The target is an ArnR1-like winged helix-turn-helix domain-containing protein from Nitrososphaeria.

Target sequence: MDDFNFANKDVQYLADRLLNKLYIESKGDEWISIPIVPLYNKILEQTTEPPDDLLKKHVLQCLAGEGFIEIDHALEEIHITYEGKRYLNKVPSLS

Starting binder: MSEEEKFLKERVDKTLNVMEEEESVDVKTFGRHLQRILHYLEKIGDKEYVRKVIERLKKLLEKYKKINTPDAREMAKQIEKAIEELEKMLQ

Modelled complex:
Amino acid sequence: MDDFNFANKDVQYLADRLLNKLYIESKGDEWISIPIVPLYNKILEQTTEPPDDLLKKHVLQCLAGEGFIEIDHALEEIHITYEGKRYLNKVPSLS
Amino acid sequence: MSEEEKFLKERVDKTLNVMEEEESVDVKTFGRHLQRILHYLEKIGDKEYVRKVIERLKKLLEKYKKINTPDAREMAKQIEKAIEELEKMLQ
């Protein structure tokens, strides 16, 4: 019996993909902030049923809560943290 | 001009636009925006563009000098410091 609901799998999957794309776009520079909407557009390009806005926001909150990103609400941009880079090194399926 | 240079200039322009348009950014966020701009300009290495940003910051400085609050005075000091750092980049 799978104890996960589909939303939990979507959250983890989307978070990993977003964080990895953020790392690639910023080239790992923690000072470079990247616009959220274009990042999501790029990782969701070939998604047949894109996540709704609530799920997208929840993913960002989870990444920020783990300390993997910081969110600039005025610019609607995010940047990766040292901890976010450490996490990515431990997720081999994304490399 | 490289794709990275174009990207970073876009980030500087966007950040400056927000700072010029927004009236209610707190001092901490304002300082972060300035430090990010300095970081981007150092990576770009385009002295002509640095001069353009200095002129925009001078206009922003005049705006904050007219506002008589502790926060505006602190923001003005931060702008002055940022301009000094950028002028060093031109040397």

All structures and binding changes described here are computed predictions, and none has been checked by experiment.

## Variant 1: Position 35

Q: The binder's Gln35, on helix 2, rests against the target's Trp31. What does Gln35→Met do?

A: The modelled interaction gets weaker, so the starting design remains the running best. Methionine often suits an aromatic neighbour, but no reliable pose emerges to explain why it fares worse here.

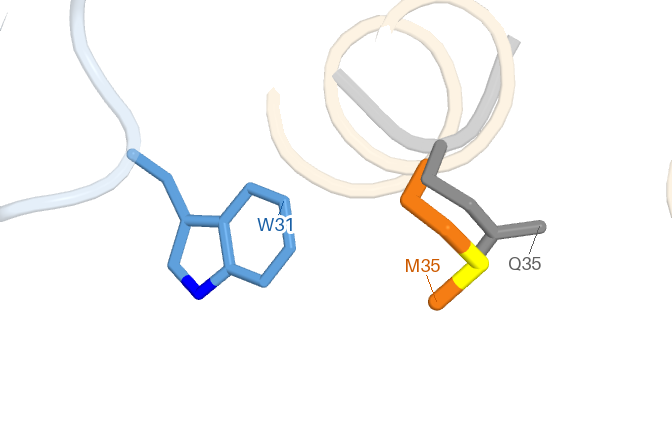
Gln35→Met beside target Trp31, with the old side chain gray, the new one orange and the target blue. The close-ups each come from a single predicted structure, whose polar contacts are dashed; only those that persist from model to model count as bonds in the text.

## Variant 2: Positions 11 and 33

Q: Binder Arg11 touches target Pro35 and forms a salt bridge with Glu77, while binder His33 hydrogen-bonds to target Asp72 and touches Leu75. What about Arg11→Ile with His33→Phe?

A: The modelled interaction becomes much weaker, and the binder's placement is uncertain. Removing polar partners from acidic target residues may be the cost, though neither swap is isolated.

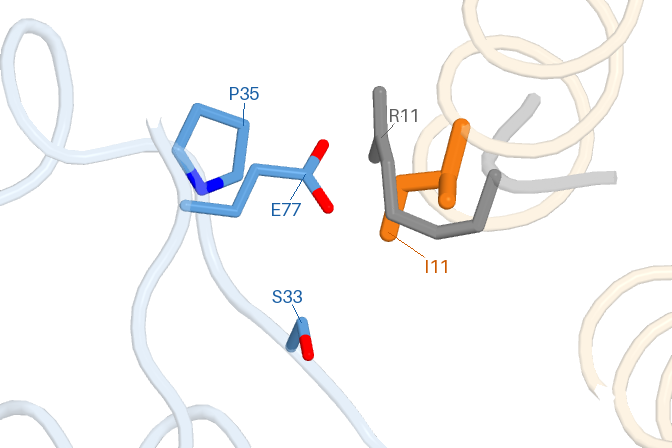
Arg11→Ile near target Ser33, Pro35 and Glu77.

## Variant 3: Positions 7 and 8

Q: On binder helix 1, Phe7 leans on target Ile34 and Leu8 grazes target Ile32. How do Phe7→Leu and Leu8→Tyr fare?

A: They leave the modelled interaction far weaker than the running best's. The new contacts are unclear, but redistributing bulk could spoil the fit against these nonpolar side chains.

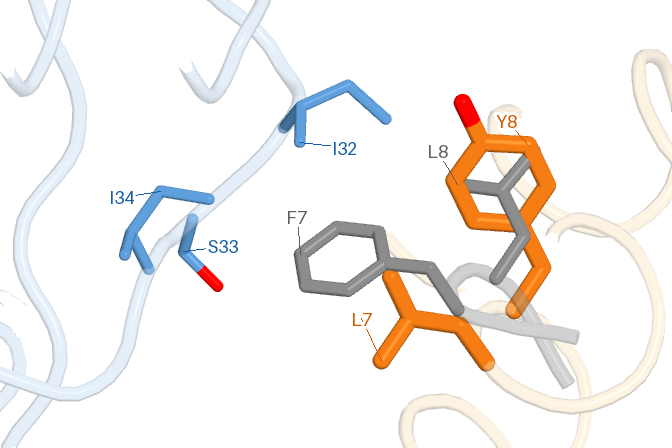
Phe7→Leu and Leu8→Tyr with target Ile32, Ser33 and Ile34.

## Variant 4: Positions 11 and 36

Q: Binder Arg36 hydrogen-bonds to the target's Trp31 backbone, touches Ser33 and pairs with Asp72. What if Arg36→Tyr accompanies Arg11→Asn, at the contact with target Pro35 and Glu77?

A: The modelled interaction weakens, with no dependable pose. Losing positive charge opposite acidic residues is a possible cause.

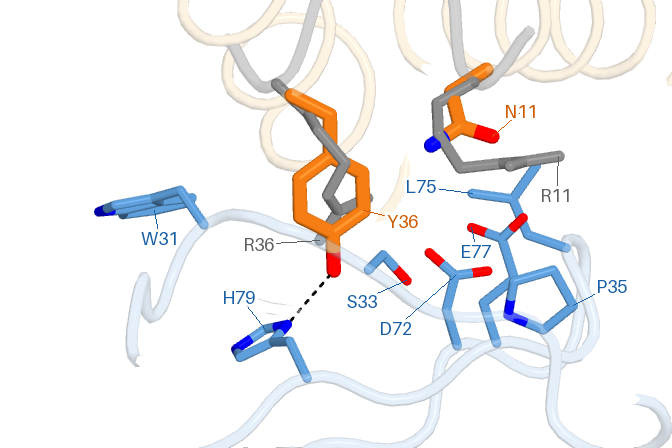
Arg36→Tyr and Arg11→Asn amid target Trp31, Pro35, Asp72 and Glu77.

## Variant 5: Position 7

Q: Phe7→Tyr adds a hydroxyl to the binder ring that meets target Ile34. What follows?

A: A much weaker modelled interaction, without a trustworthy arrangement of the chains. The site may tolerate a polar group poorly, since burying an unpaired hydroxyl is costly.

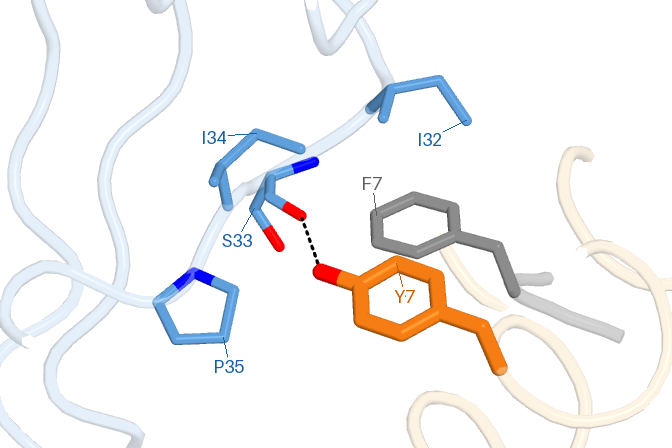
Phe7→Tyr alongside target Ile32, Ser33, Ile34 and Pro35.

## Variant 6: Position 15

Q: Binder Thr15 only brushes target Leu75. What happens with Thr15→Pro?

A: The modelled interaction weakens sharply, and the complex is unresolved. Proline lacks the backbone hydrogen-bond donor that helices use, so it probably distorts helix 1.

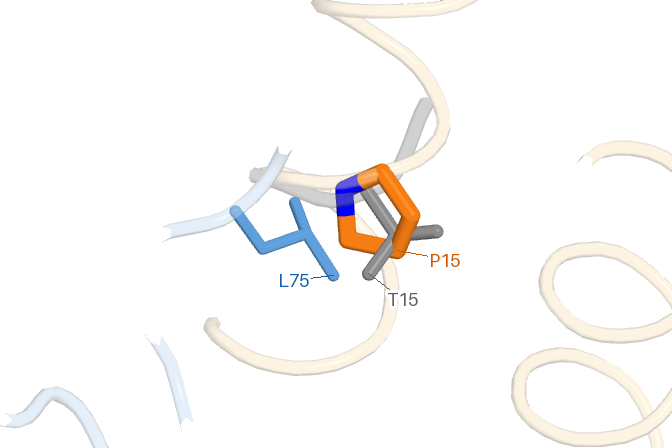
Thr15→Pro near target Leu75, overlaid on the earlier design's pose.

## Variant 7: Positions 7 and 39

Q: Binder His39 lies against target Asp29 and Trp31, hydrogen-bonding to the former. What comes of His39→Phe plus Phe7→Asn, at the contact with target Ile34?

A: The modelled interaction is far weaker. No pose is convincing, but the pair plausibly sacrifices both hydrogen bonding and nonpolar packing.

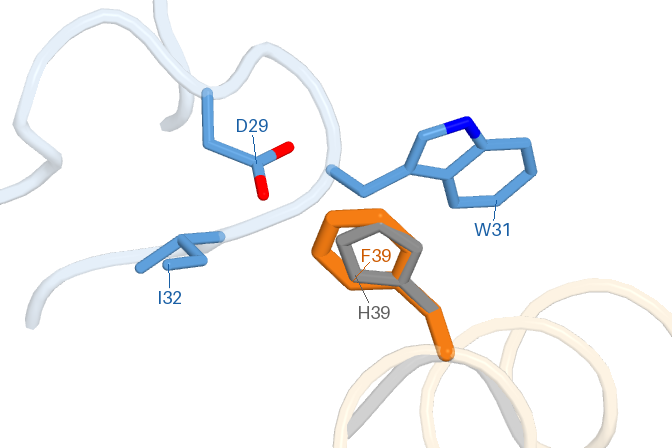
His39→Phe, superimposed on the earlier pose, with target Asp29, Trp31 and Ile32.

## Variant 8: Positions 15 and 33

Q: Binder Thr15 and His33 both border target Leu75, and the histidine bonds to target Asp72. How about Thr15→Ile with His33→Ser?

A: Together they greatly weaken the modelled interaction and leave its geometry uncertain. Serine may be too short to reach Asp72, or isoleucine may crowd Leu75.

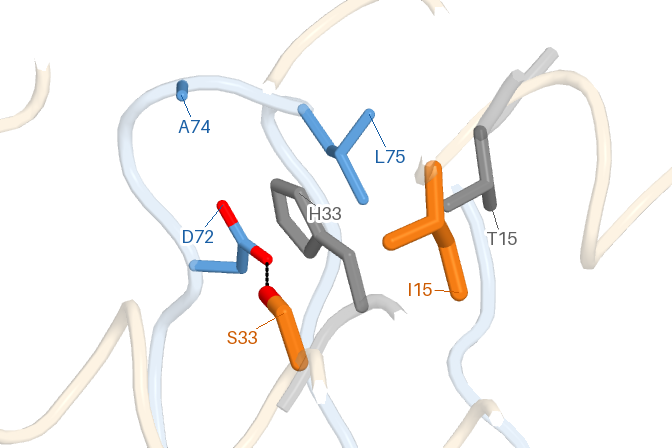
His33→Ser and Thr15→Ile by target Asp72, Ala74 and Leu75.

## Variant 9: Positions 36 and 39

Q: Binder Arg36 engages target Trp31, Ser33 and Asp72, and binder His39 meets target Asp29 and Trp31. What do Arg36→Ala and His39→Tyr bring?

A: The modelled interaction gets much weaker, so the start is still the running best. Without a reliable pose, a gap left by alanine and crowding by tyrosine are only guesses.

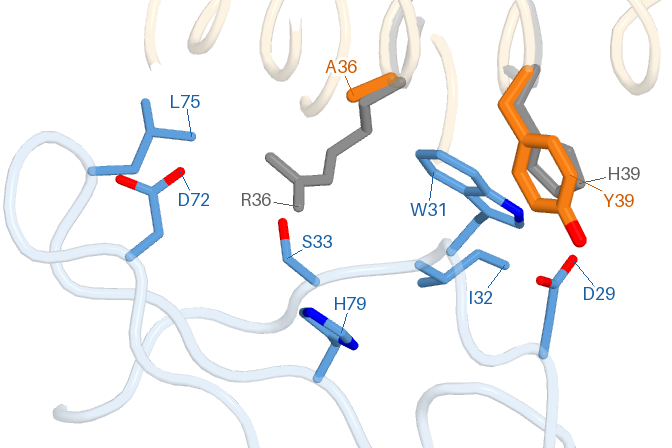
His39→Tyr and Arg36→Ala, placed on the earlier pose, near target Asp29, Trp31, Ser33 and Asp72.

## Variant 10: Positions 24 and 33

Q: Ser24, in a binder loop, has no lasting target contact, while His33 meets target Asp72 and Leu75. What is the effect of Ser24→His and His33→Arg?

A: The modelled interaction gets stronger, and both swaps enter the running best. Binder Arg33 forms a salt bridge with target Asp72, whereas His24 remains unengaged. The charge pair is the likelier cause, although the swaps are not tested separately.

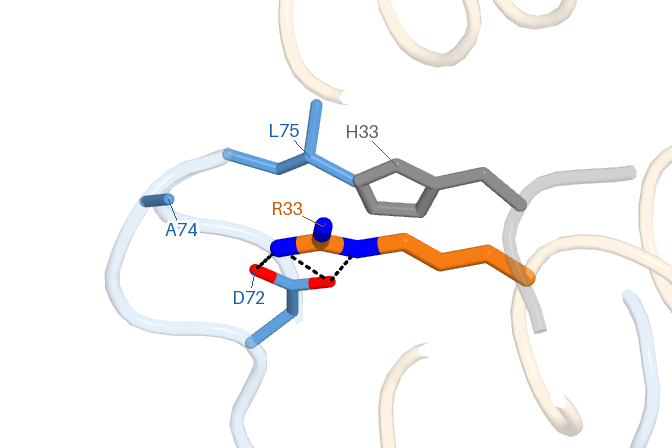
His33→Arg facing target Asp72, Ala74 and Leu75.

## Variant 11: Positions 14 and 40

Q: Binder Lys14 touches target Leu75, bonds to its backbone and pairs with Glu77. Binder Tyr40 sits against target Ile32 and hydrogen-bonds to Ser33. What about Lys14→Arg with Tyr40→Pro?

A: The modelled interaction is much weaker than the new running best's, with no clear pose. Proline is the main suspect, as it removes tyrosine's ring and hydroxyl and may kink helix 2.

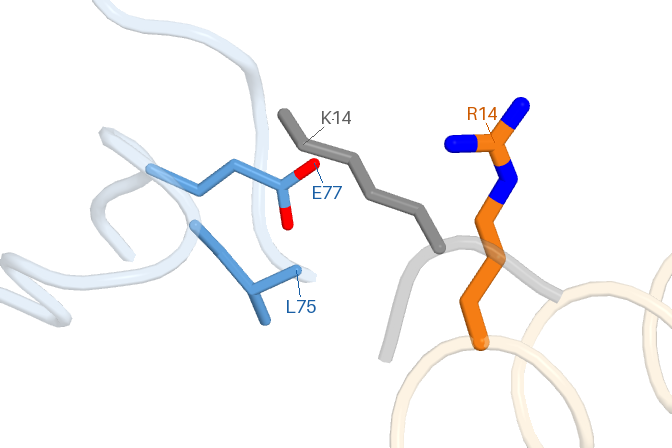
Lys14→Arg next to target Leu75 and Glu77.

## Variant 12: Position 33

Q: Binder Arg33 makes a salt bridge with target Asp72. How does Arg33→Lys compare?

A: The modelled interaction weakens greatly, and the binder cannot be placed reliably. Positive charge alone seems insufficient, so arginine's reach and broad hydrogen-bonding tip may matter.

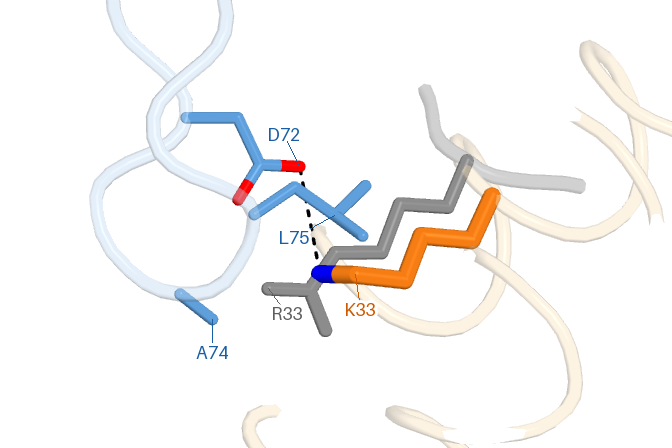
Arg33→Lys with target Asp72, Ala74 and Leu75.

## Variant 13: Positions 32 and 33

Q: Binder Arg32 and Arg33 pair with target Glu70 and Asp72, respectively. What follows Arg32→His and Arg33→Phe?

A: The modelled interaction gets weaker. Binder His32 has no persistent contact, Phe33 rests on target Asp72 and Leu75, and binder Arg36 picks up the Asp72 salt bridge. Apparently this does not repay the lost charge pairs.

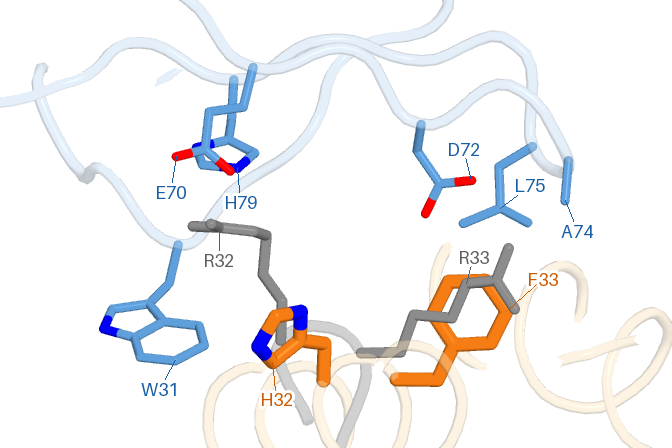
Arg33→Phe and Arg32→His near target Glu70, Asp72 and Leu75.

## Variant 14: Position 36

Q: In the running best, Arg36 touches target Trp31 and Ser33 and hydrogen-bonds to His79 and the Trp31 backbone. What does Arg36→Met do?

A: The modelled interaction becomes much stronger, making this the running best. Met36 only skims target Trp31, Ser33 and Leu75. However, binder Arg32 now lies against target Trp31 and hydrogen-bonds to His79 and the Glu30 backbone. The gain may be indirect, with Arg32 settling into a site that Arg36 vacates.

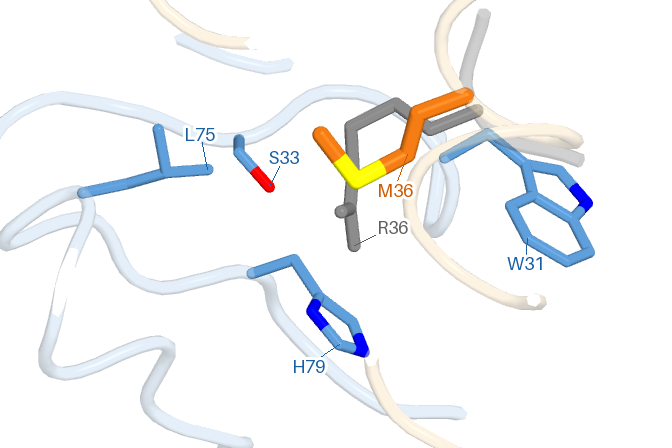
Arg36→Met among target Trp31, Ser33, Leu75 and His79.

## Variant 15: Positions 32 and 33

Q: With binder Arg32 contacting target Glu30, Trp31 and His79, and binder Arg33 paired with target Asp72, how do Arg32→Lys and Arg33→Phe fare?

A: The modelled interaction is far weaker, so both arginines stay. Binder Lys32 reaches target Glu70, Asp72 and His79 but leaves Glu30 and Trp31. Binder Phe33 touches target Asp72, Ala74 and Leu75, while binder Thr15 loses its Leu75 contact. New salt bridges, including those from binder Glu4 and Lys43, seemingly cannot replace what the arginines provide.

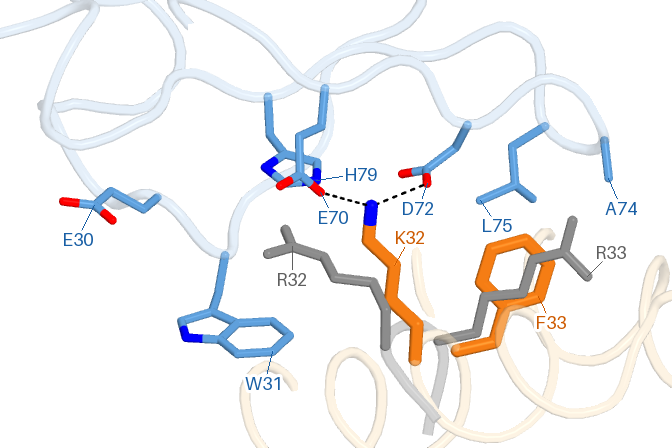
Arg32→Lys and Arg33→Phe around target Glu30, Trp31, Glu70, Asp72 and His79.

## Variant 16: Positions 14 and 36

Q: Binder Lys14 engages target Leu75 and Glu77, while binder Met36 lightly touches target Trp31, Ser33 and Leu75. What happens with Lys14→Ile and Met36→Lys?

A: The modelled interaction strengthens, and both swaps are kept. Binder Lys36 takes over the salt bridge to target Glu77. Binder Ile14 just grazes target Leu75, which binder Arg33 now also contacts. Helix 2 may be a better place from which to reach Glu77, but neither swap can take the credit alone.

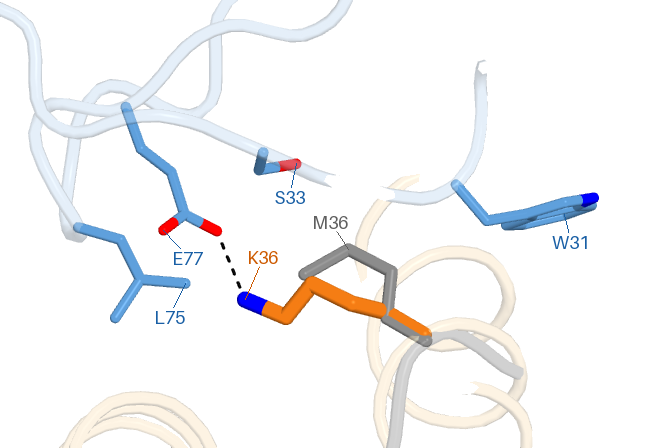
Met36→Lys with target Trp31, Ser33, Leu75 and Glu77.

## What this target wants

The best design overall carries Lys14→Ile, Ser24→His, His33→Arg and Arg36→Lys, and its modelled interaction is much stronger than the starting binder's.

Final binder: MSEEEKFLKERVDITLNVMEEEEHVDVKTFGRRLQKILHYLEKIGDKEYVRKVIERLKKLLEKYKKINTPDAREMAKQIEKAIEELEKMLQ

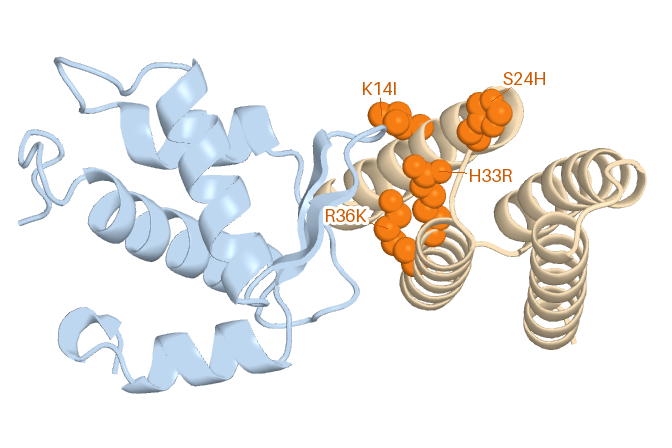
The final complex, with the target pale blue, the binder pale orange and the changed side chains as orange spheres.

The predictions favor carefully placed positive side chains. On the binder, that means Arg32 against target Trp31, His79 and the Glu30 backbone, Arg33 opposite target Asp72, and Arg11 and Lys36 opposite target Glu77. At binder position 36, methionine outperforms arginine, and lysine does better still when paired with Ile14.

Around these charges, they favor keeping the binder's packing residues: Phe7 by target Pro35, Thr15 and Val18 by target Leu75, and Gln35 by target Trp31. Binder His39 and Tyr40 supply rings that also hydrogen-bond, to target Asp29 and the Ser33 backbone, while Tyr40 and Lys43 cover target Ile32.

The predictions argue against tyrosine at binder position 7, lysine at 33, methionine at 35 and proline within the interface helices. Phenylalanine at 33 also accompanies a weaker modelled interaction each time, though it is never tested alone.